# A minibinder interface with an AsnC-family transcriptional regulator

The target was an AsnC-family transcriptional regulator from Pseudomonadota, or possibly one domain of it: MKLDRIDIKILYELQKNGRITNVELAERVNLSPSPCLMRVKKLHAEGYIVRYSAQIDIAKLGRTLTVFTEITLKNHRQIDFSRFLAAIDKVDAAVECHRVSARYDYLTKFVAAGIGEYQEIMERLSDMDIGIDKYFSFVVLKSPIVKAHMPLPSLFPM

The starting design was a minibinder of 64 residues: MSDKERYERIMERIRRQPGLSEEEKEILLEYAEFMAKNGSKKSPNQTPEEFFEQIERVLKRASQ

Co-folded model of the target and the binder:
């Protein structure tokens, strides 16, 4: 299925407000409600829309700590990467893990209740036989800009 | 100067840095206290020297 500019804009609007009414969505993408609804149904059927989720204002719930961690492995065979990633995947606090073009192997984002929990996680990971050679922590002081939606129209200008 | 003294000194500098918000100070102090307690252990973690260099850069930037 080939998407057009209207499909991309529908996806973009749904990303920003998954509870937008079909009437309002249609208006924003310059369609009448019936063809808009048909496009949304097709996007669901084709698997472009995976799920709807709430975005939570975590600060209202309480204090958390975000840490970006540079991780270097001792060895760089495929099995070493797979073993490390399998372990990270099981850590709920590890919300992102990226292989990067840097002097280290992975940049991992942790969200924990505090520095104590973060350090317990890193000590546990370091004590496991998963090949961590070194890690370096960047404790986040402030996150002034965080966007939950991707800029779909600029990424896919169709 | 001992690592213990270095940690105490840097924590005092954090407390007194007007360019940091109270929330930023709280985060940095918790981090420094943890490193003071555990930073001398042999581990894959960053060394005390790496930690001090990291925090010195934050303090320098906050004074500008």
């Amino acid at each position: 299925m080939k998407l057009d500019r209207i499909d991309i804009k529908i996806l973009y609007e749904l990303q920003k407000n998954g509870r937008i009414t079909n009437v309002e969505l249609a208006e924003r993408v310059n369609l009448s409600p019936s063809p808009c609804l048909m496009r949304v149904k097709k996007l669901h059927a084709e698997g472009y829309i995976v799920r709807y989720s709430a975005q939570i204002d975590i600060a209202k719930l309480g204090r958390t700590l975000t840490v970006f961690t540079e991780i270097t492995l001792k060895n760089h065979r495929q099995i070493d990467f797979s073993r490390f990633l399998a372990a990270i995947d099981k850590v709920d606090a590890a919300v992102e893990c990226h292989r990067v073009s840097a002097r280290y192997d992975y940049l991992t984002k942790f969200v924990a209740a505090g520095i104590g929990e973060y350090q317990e996680i890193m000590e546990r990971l370091s004590d496991m036989d998963i090949g961590i050679d070194k890690y370096f922590s960047f404790v986040v002081l402030k996150s002034p800009i965080v966007k939950a939606h991707m800029p779909l129209p600029s990424l896919f200008p169709m | 100067m001992s690592d213990k003294e270095r940690y105490e000194r840097i924590m005092e500098r954090i407390r007194r840095q007007p360019g940091l918000s109270e929330e930023e100070k709280e985060i940095l102090l918790e981090y420094a206290e943890f490193m003071a307690k555990n930073g001398s252990k042999k581990s894959p973690n960053q060394t005390p020297e790496e930690f001090f260099e990291q925090i010195e850069r934050v303090l320098k930037r906050a004074s500008q």

The site centred on a target strand, D133 to V139, flanked by a helical face from I115 to S126 and by loop residues R63, L141 and K142. The binder's second helix lay against target R63, I115, Q119, V139 and L141. Its following loop made backbone hydrogen bonds with target Y135, and its third helix covered F136. All target residues named here are numbered 63 or higher, and all binder residues lower.

The structures and every change in binding were computed, not measured.

## The second helix and its neighbours

Trial 1 introduced F34Y and N45V and was predicted to weaken binding. Binder F34 had rested on target I115 and Q119, and N45 on Y135. The edits added a hydroxyl to the ring and exchanged an amide for a branched hydrocarbon, but the variant could not be placed reliably, so the cause remained unclear.

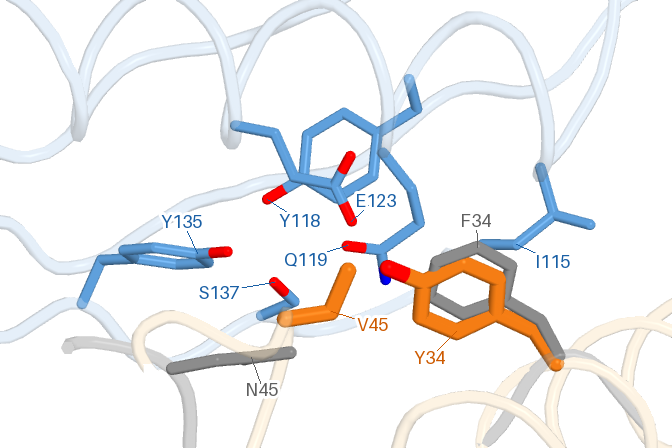
N45V and F34Y are laid onto the earlier pose near target I115, Q119 and Y135, with old side chains gray, new ones orange and target residues blue. Each close-up shows one of several predicted models, with close polar atoms joined by dashes; the text counts only contacts that most of the models share.

In trial 2, E24W and Q54F made the modelled interface deteriorate sharply. Binder E24 had only grazed target L141 and K142, whereas Q54 lay on F136 and hydrogen-bonded to the S137 backbone. Phenylalanine cannot make that bond, a possible cost, although no dependable pose emerged.

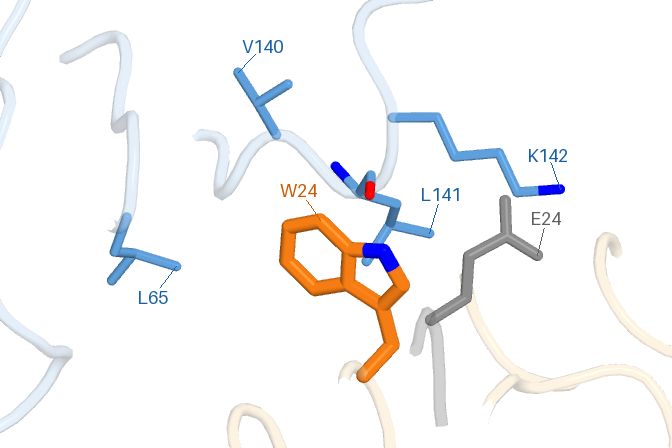
E24W is shown with target V140, L141 and K142.

With E30D and Y31F, trial 3 was predicted to bind more tightly and became the current lead. Binder E30 had formed a salt bridge with target R63, while the shorter D30 lay against I115. F31 kept the tyrosine's contact with V139 and added S137. A ring without a hydroxyl may suit this partly nonpolar surface, but neither edit was tested alone.

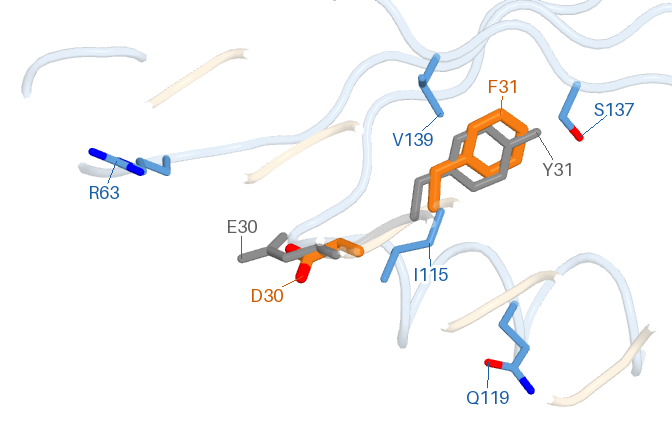
Y31F and E30D are shown with target R63, I115, S137 and V139.

Trial 4 combined E24R and E26R, and the modelled interface deteriorated. The binder glutamates had formed salt bridges with target K142 and R63, respectively. Both arginines stayed in contact, with R24 also touching L141, but each now faced a like charge. Replacing both attractions with repulsions at once plausibly explained the decline.

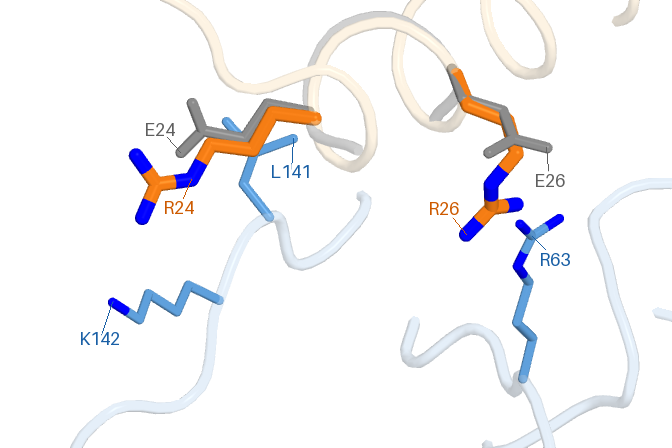
E24R and E26R appear beside target R63, L141 and K142.

## Contacts along the target strand

I27Y and P44Y, in trial 5, were predicted to weaken binding greatly. Binder I27 had touched target V139 and L141, whereas Y27 left V139 and reached R63, L65 and the T64 backbone. Y44 moved from proline's site at S126 and I132 toward F136 and S137. Binder positions 44 and 46 lost their backbone bonds to Y135, while K42 and S43 bonded to the strand instead. The loop appeared to have slipped into a less favorable alignment.

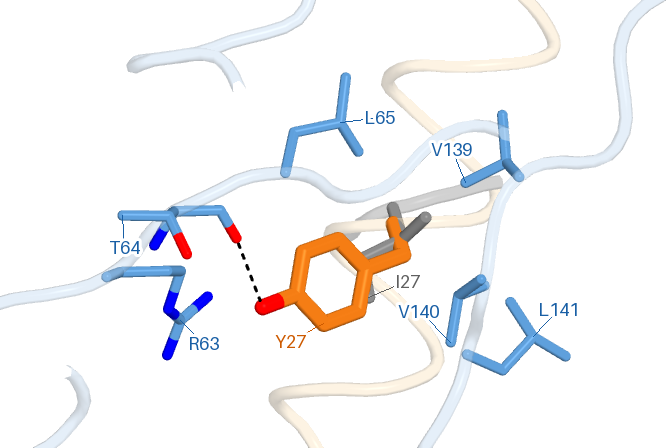
I27Y is shown with target R63, T64, L65 and L141.

Trial 6 paired D30I with Q46W and was predicted to bind far more weakly. Binder D30 had touched target I115, while Q46 paired with the Y135 backbone, lay on F136 and hydrogen-bonded to the S137 backbone. A bulky indole may not fit that arrangement, though the variant's position was uncertain.

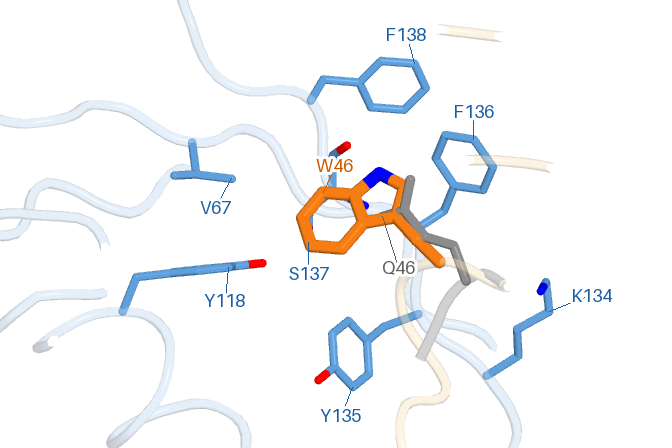
Q46W is laid onto the earlier pose beside target Y135, F136 and S137.

F31R and Q46S followed in trial 7, and the modelled interface deteriorated severely. Arginine put a charge where binder F31 had met target S137 and V139, and serine lacked the reach of Q46 across the strand. Either could have mattered, and no trustworthy pose was available to distinguish them.

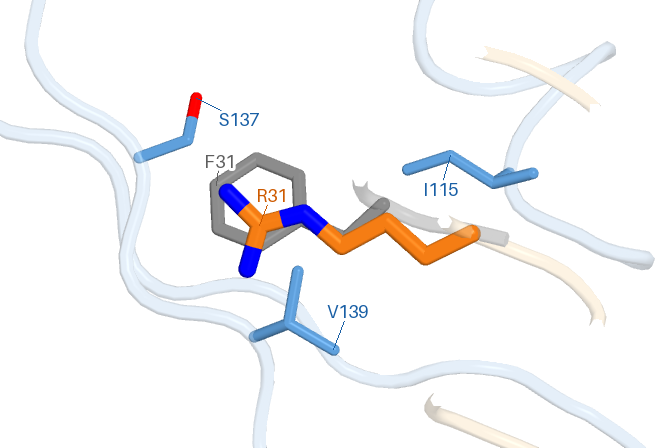
F31R appears with target I115, S137 and V139.

Trial 8 introduced K42N and P44K, which were predicted to strengthen binding and were carried forward. Binder K42 had made no lasting contact, but N42 hydrogen-bonded to target S126 and Y135. K44 preserved proline's packing and backbone pairing, added contact with D133, and bonded to the backbones of S126 and I132. Together, these additions apparently outweighed the nearby positive charge of target K74.

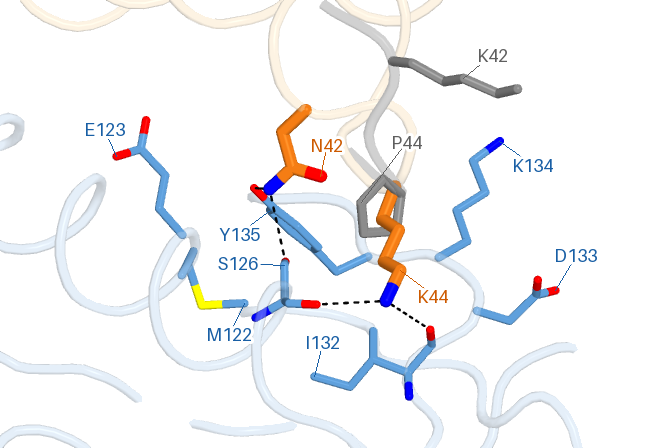
P44K and K42N are shown with target S126, I132, D133 and Y135.

In trial 9, the K44W and N45V variant was predicted to bind much more weakly than the new current lead. Binder W44 still paired with target Y135 but lost contact with I132 and D133, along with the hydrogen bond to S126. V45 stayed on Y135, while neighbouring N42 lost its hydrogen bonds. Backbone pairing thus seemed insufficient without the surrounding polar network.

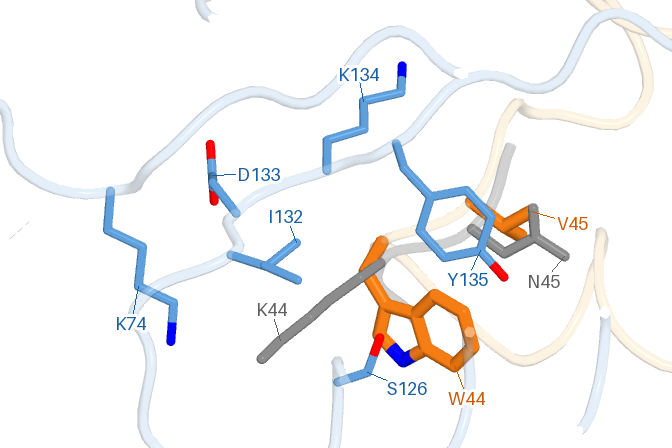
K44W and N45V appear beside target S126, I132, D133 and Y135.

## The loop and its flanking helices

Trial 10, F34T with E50W, caused a large deterioration of the modelled interface. Threonine removed the binder's ring from target I115 and Q119. Tryptophan replaced a third-helix glutamate that had touched F136 and formed a salt bridge with K134. Losing that charge pair may have contributed, but the binding geometry was unresolved.

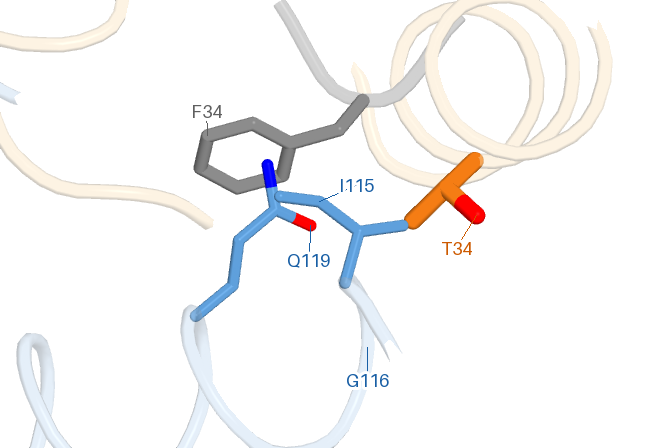
F34T is shown with target I115, G116 and Q119.

N45F and E50N were predicted to weaken binding substantially in trial 11. Binder N45 had rested on target Y135, and phenylalanine added bulk there. The short, neutral N50 could not reproduce the salt bridge to K134. The shared loss with trial 10 suggested a role for that charge, although this variant also lacked a reliable pose.

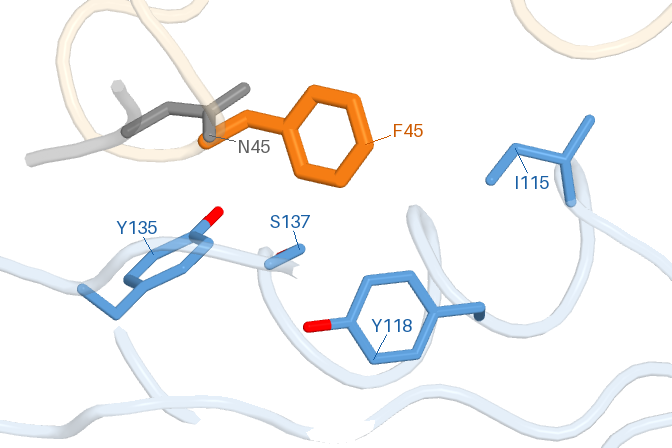
N45F appears with target Y118, Y135 and S137.

Trial 12 carried E24F and Q46R and was predicted to bind far more weakly. Binder E24 had touched target L141 and paired with K142, an attraction unavailable to phenylalanine. Arginine put a longer, charged side chain where Q46 had met Y135 to S137. The complex could not be modelled with confidence, leaving either disruption possible.

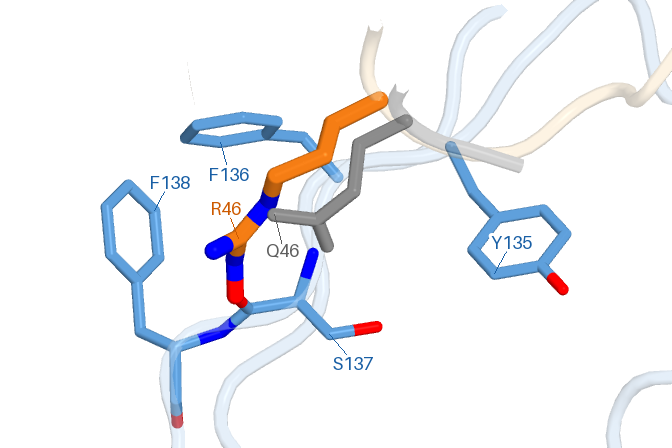
Q46R is shown beside target Y135, F136 and S137.

After L28F and K44E in trial 13, the modelled interface deteriorated markedly. Phenylalanine enlarged a binder side chain that had rested on target L141. Glutamate, unlike K44, could not donate side-chain hydrogen bonds to the backbone carbonyls of S126 and I132. That may have mattered more than any attraction to target K74, but no firm placement was obtained.

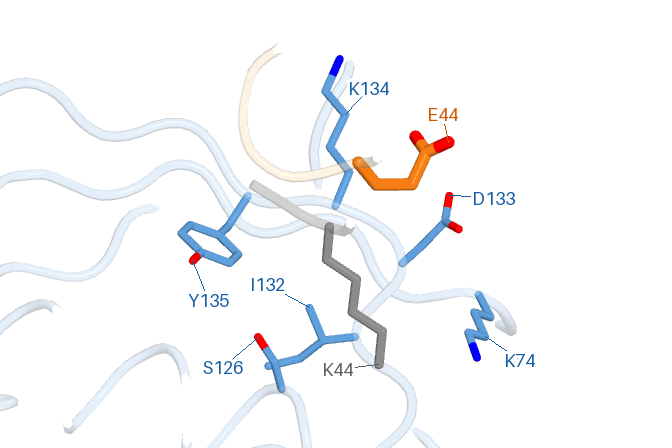
K44E is laid onto the earlier pose near target K74, S126 and I132.

## The surfaces around target R63, Q119 and L141

Trial 14 combined E26R and N45Q, left predicted binding about the same, and was not retained. Binder R26 lost the glutamate's salt bridge and sat near the like charge of target R63, but binder E23 took over the pairing, perhaps compensating. Q45 remained on Y135. Elsewhere, binder F31 gained contact with I115, and K44 stopped packing against S126.

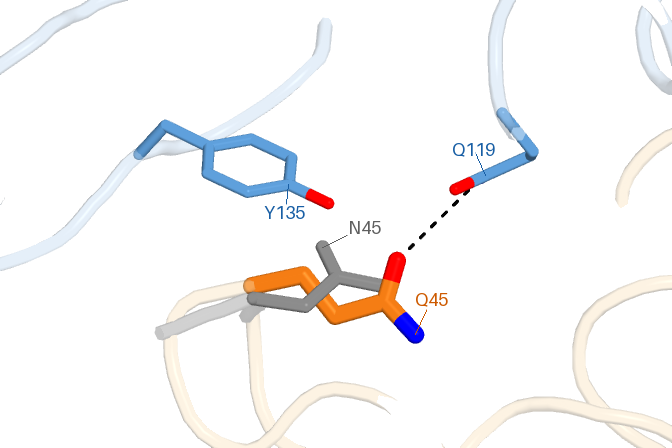
N45Q is shown with target Q119 and Y135.

In trial 15, E26R and F34S improved the modelled interface, and both entered the current lead. Binder S34 still touched target I115 and replaced the ring's packing against Q119 with a hydrogen bond. Again, E23 paired with R63 and F31 reached I115. Those last changes had also occurred in trial 14, which pointed toward the serine without isolating it. A hydroxyl alone was no guarantee, since the pairs containing the larger tyrosine or threonine here had fared worse.

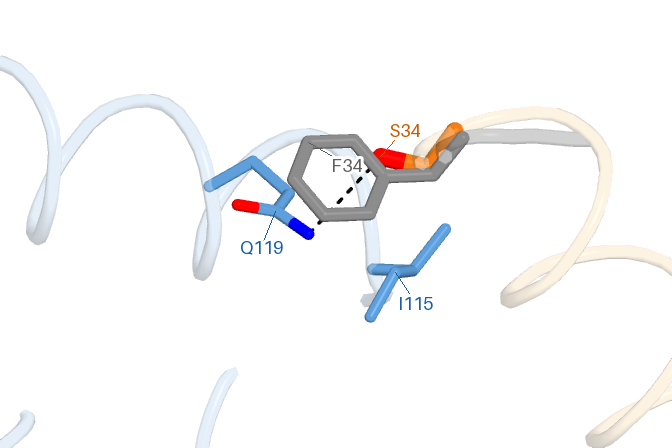
F34S appears beside target I115 and Q119.

E24Y and L28V, in trial 16, were predicted to weaken binding greatly. Binder Y24 kept the glutamate's contact with target L141 and also touched K142, but the shorter V28 scarcely reached L141, where leucine had packed. Poorer hydrophobic coverage, the loss of negative charge near K142, or both could have been responsible.

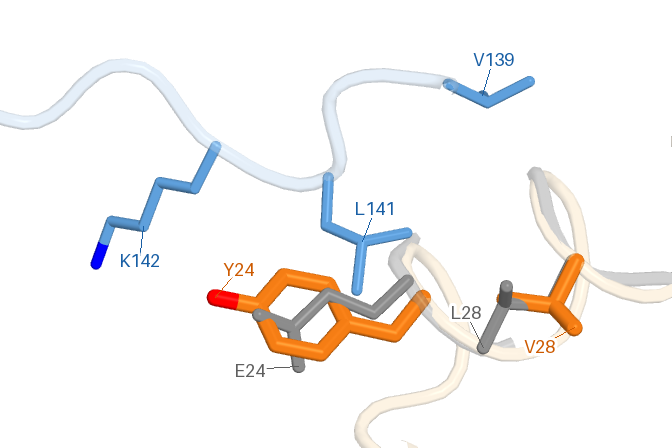
E24Y and L28V are shown with target V139, L141 and K142.

## The loop over target Y135

Trial 17 introduced K4A and N45Q with essentially no change in predicted binding, so the current lead stood. Binder position 4, in the first helix, had no consistent target contact in either form. Q45 preserved asparagine's contact with target Y135 and its backbone hydrogen bond to K134, and N42 gained packing against Y135. As in trial 14, the longer amide seemed tolerated.

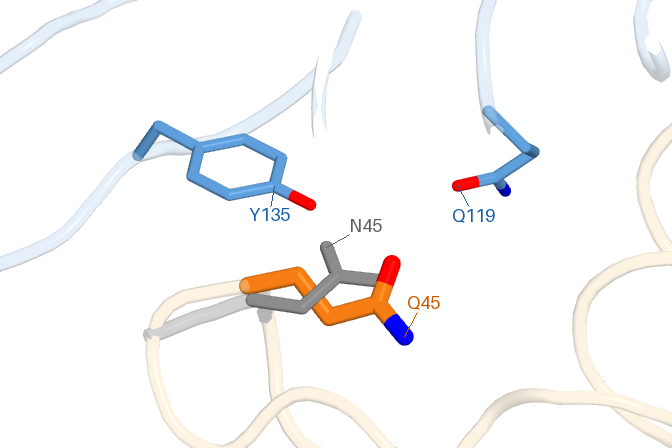
N45Q appears beside target Q119 and Y135.

With K44Q and Q46I, trial 18 was predicted to bind much more weakly. Binder Q44 retained most of lysine's interactions, including hydrogen bonds with target S126, I132 and Y135. I46 still touched F136 but lost the bonds to the Y135 and S137 backbones. This implicated position 46, although a cost from removing the lysine could not be excluded.

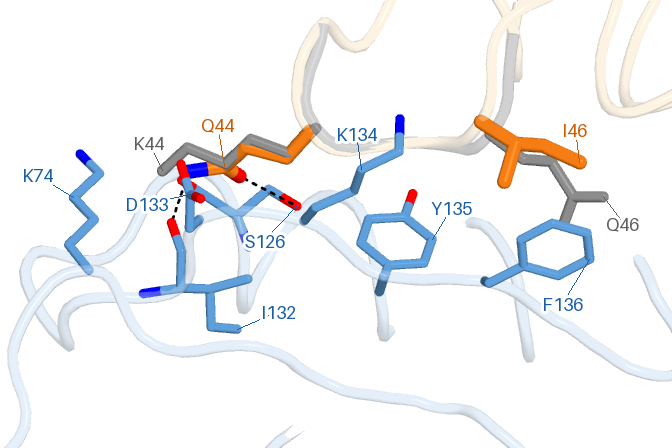
K44Q and Q46I are shown with target S126, I132, Y135 and F136.

Trial 19 combined K44Y and N45Y, and the modelled interface deteriorated. Binder Y44 kept its backbone pairing with target Y135 but lost lysine's bonds to S126 and I132, and N42 also lost its bond to S126. Y45 added packing and hydrogen bonds with Q119 and S137, which apparently did not offset those losses.

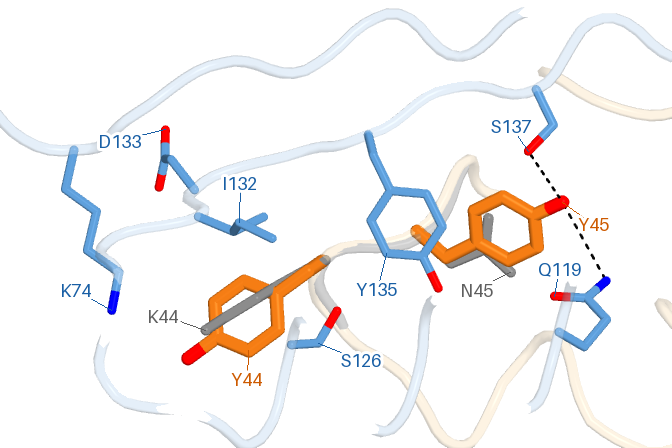
K44Y and N45Y appear with target Q119, S126, I132, Y135 and S137.

## The whole interface

The best design came from trial 15. It carried E26R, E30D, Y31F, F34S, K42N and P44K, had a confidently modelled interface, and was predicted to bind far more tightly than the starting design.

Its sequence was: MSDKERYERIMERIRRQPGLSEEEKRILLDFAESMAKNGSKNSKNQTPEEFFEQIERVLKRASQ

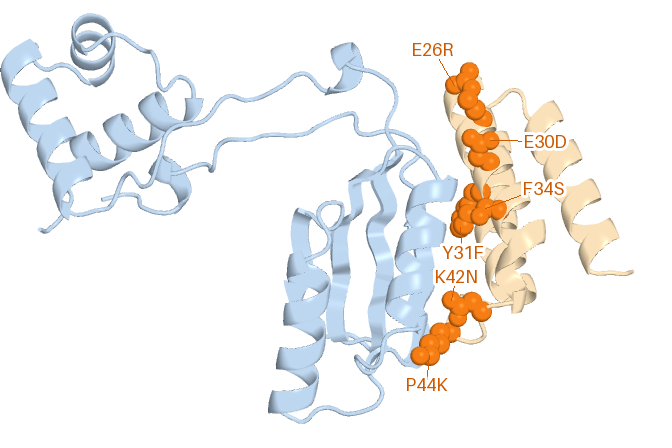
The final complex shows the target in pale blue and the binder in pale orange, with side chains that differ from the start as orange spheres.

Because edits always came in pairs, preferences at single positions remained inferences. The predictions favored a binder loop paired with the backbone of target Y135 and secured by polar side chains: asparagine at 42 for S126 and Y135, lysine at 44 for the S126 and I132 backbones, and glutamine at 46 for F136 and S137. Either asparagine or glutamine served at 45. In the third helix, they favored keeping E50 opposite target K134 and Q54 against F136 and S137.

Along the second helix, the predictions favored nonpolar I27, L28 and F31 over target I115, V139 and L141, with a small hydrogen-bonding serine at 34 facing Q119. They also favored acidic residues near target R63 and K142, although binder E23 could stand in for E26. The changes to avoid, on these predictions, were aromatic or acidic residues at 44, hydrophobic or aromatic residues at 45, altered size at 27 or 28, a positive charge at 31, and replacement of E24, Q46 or E50.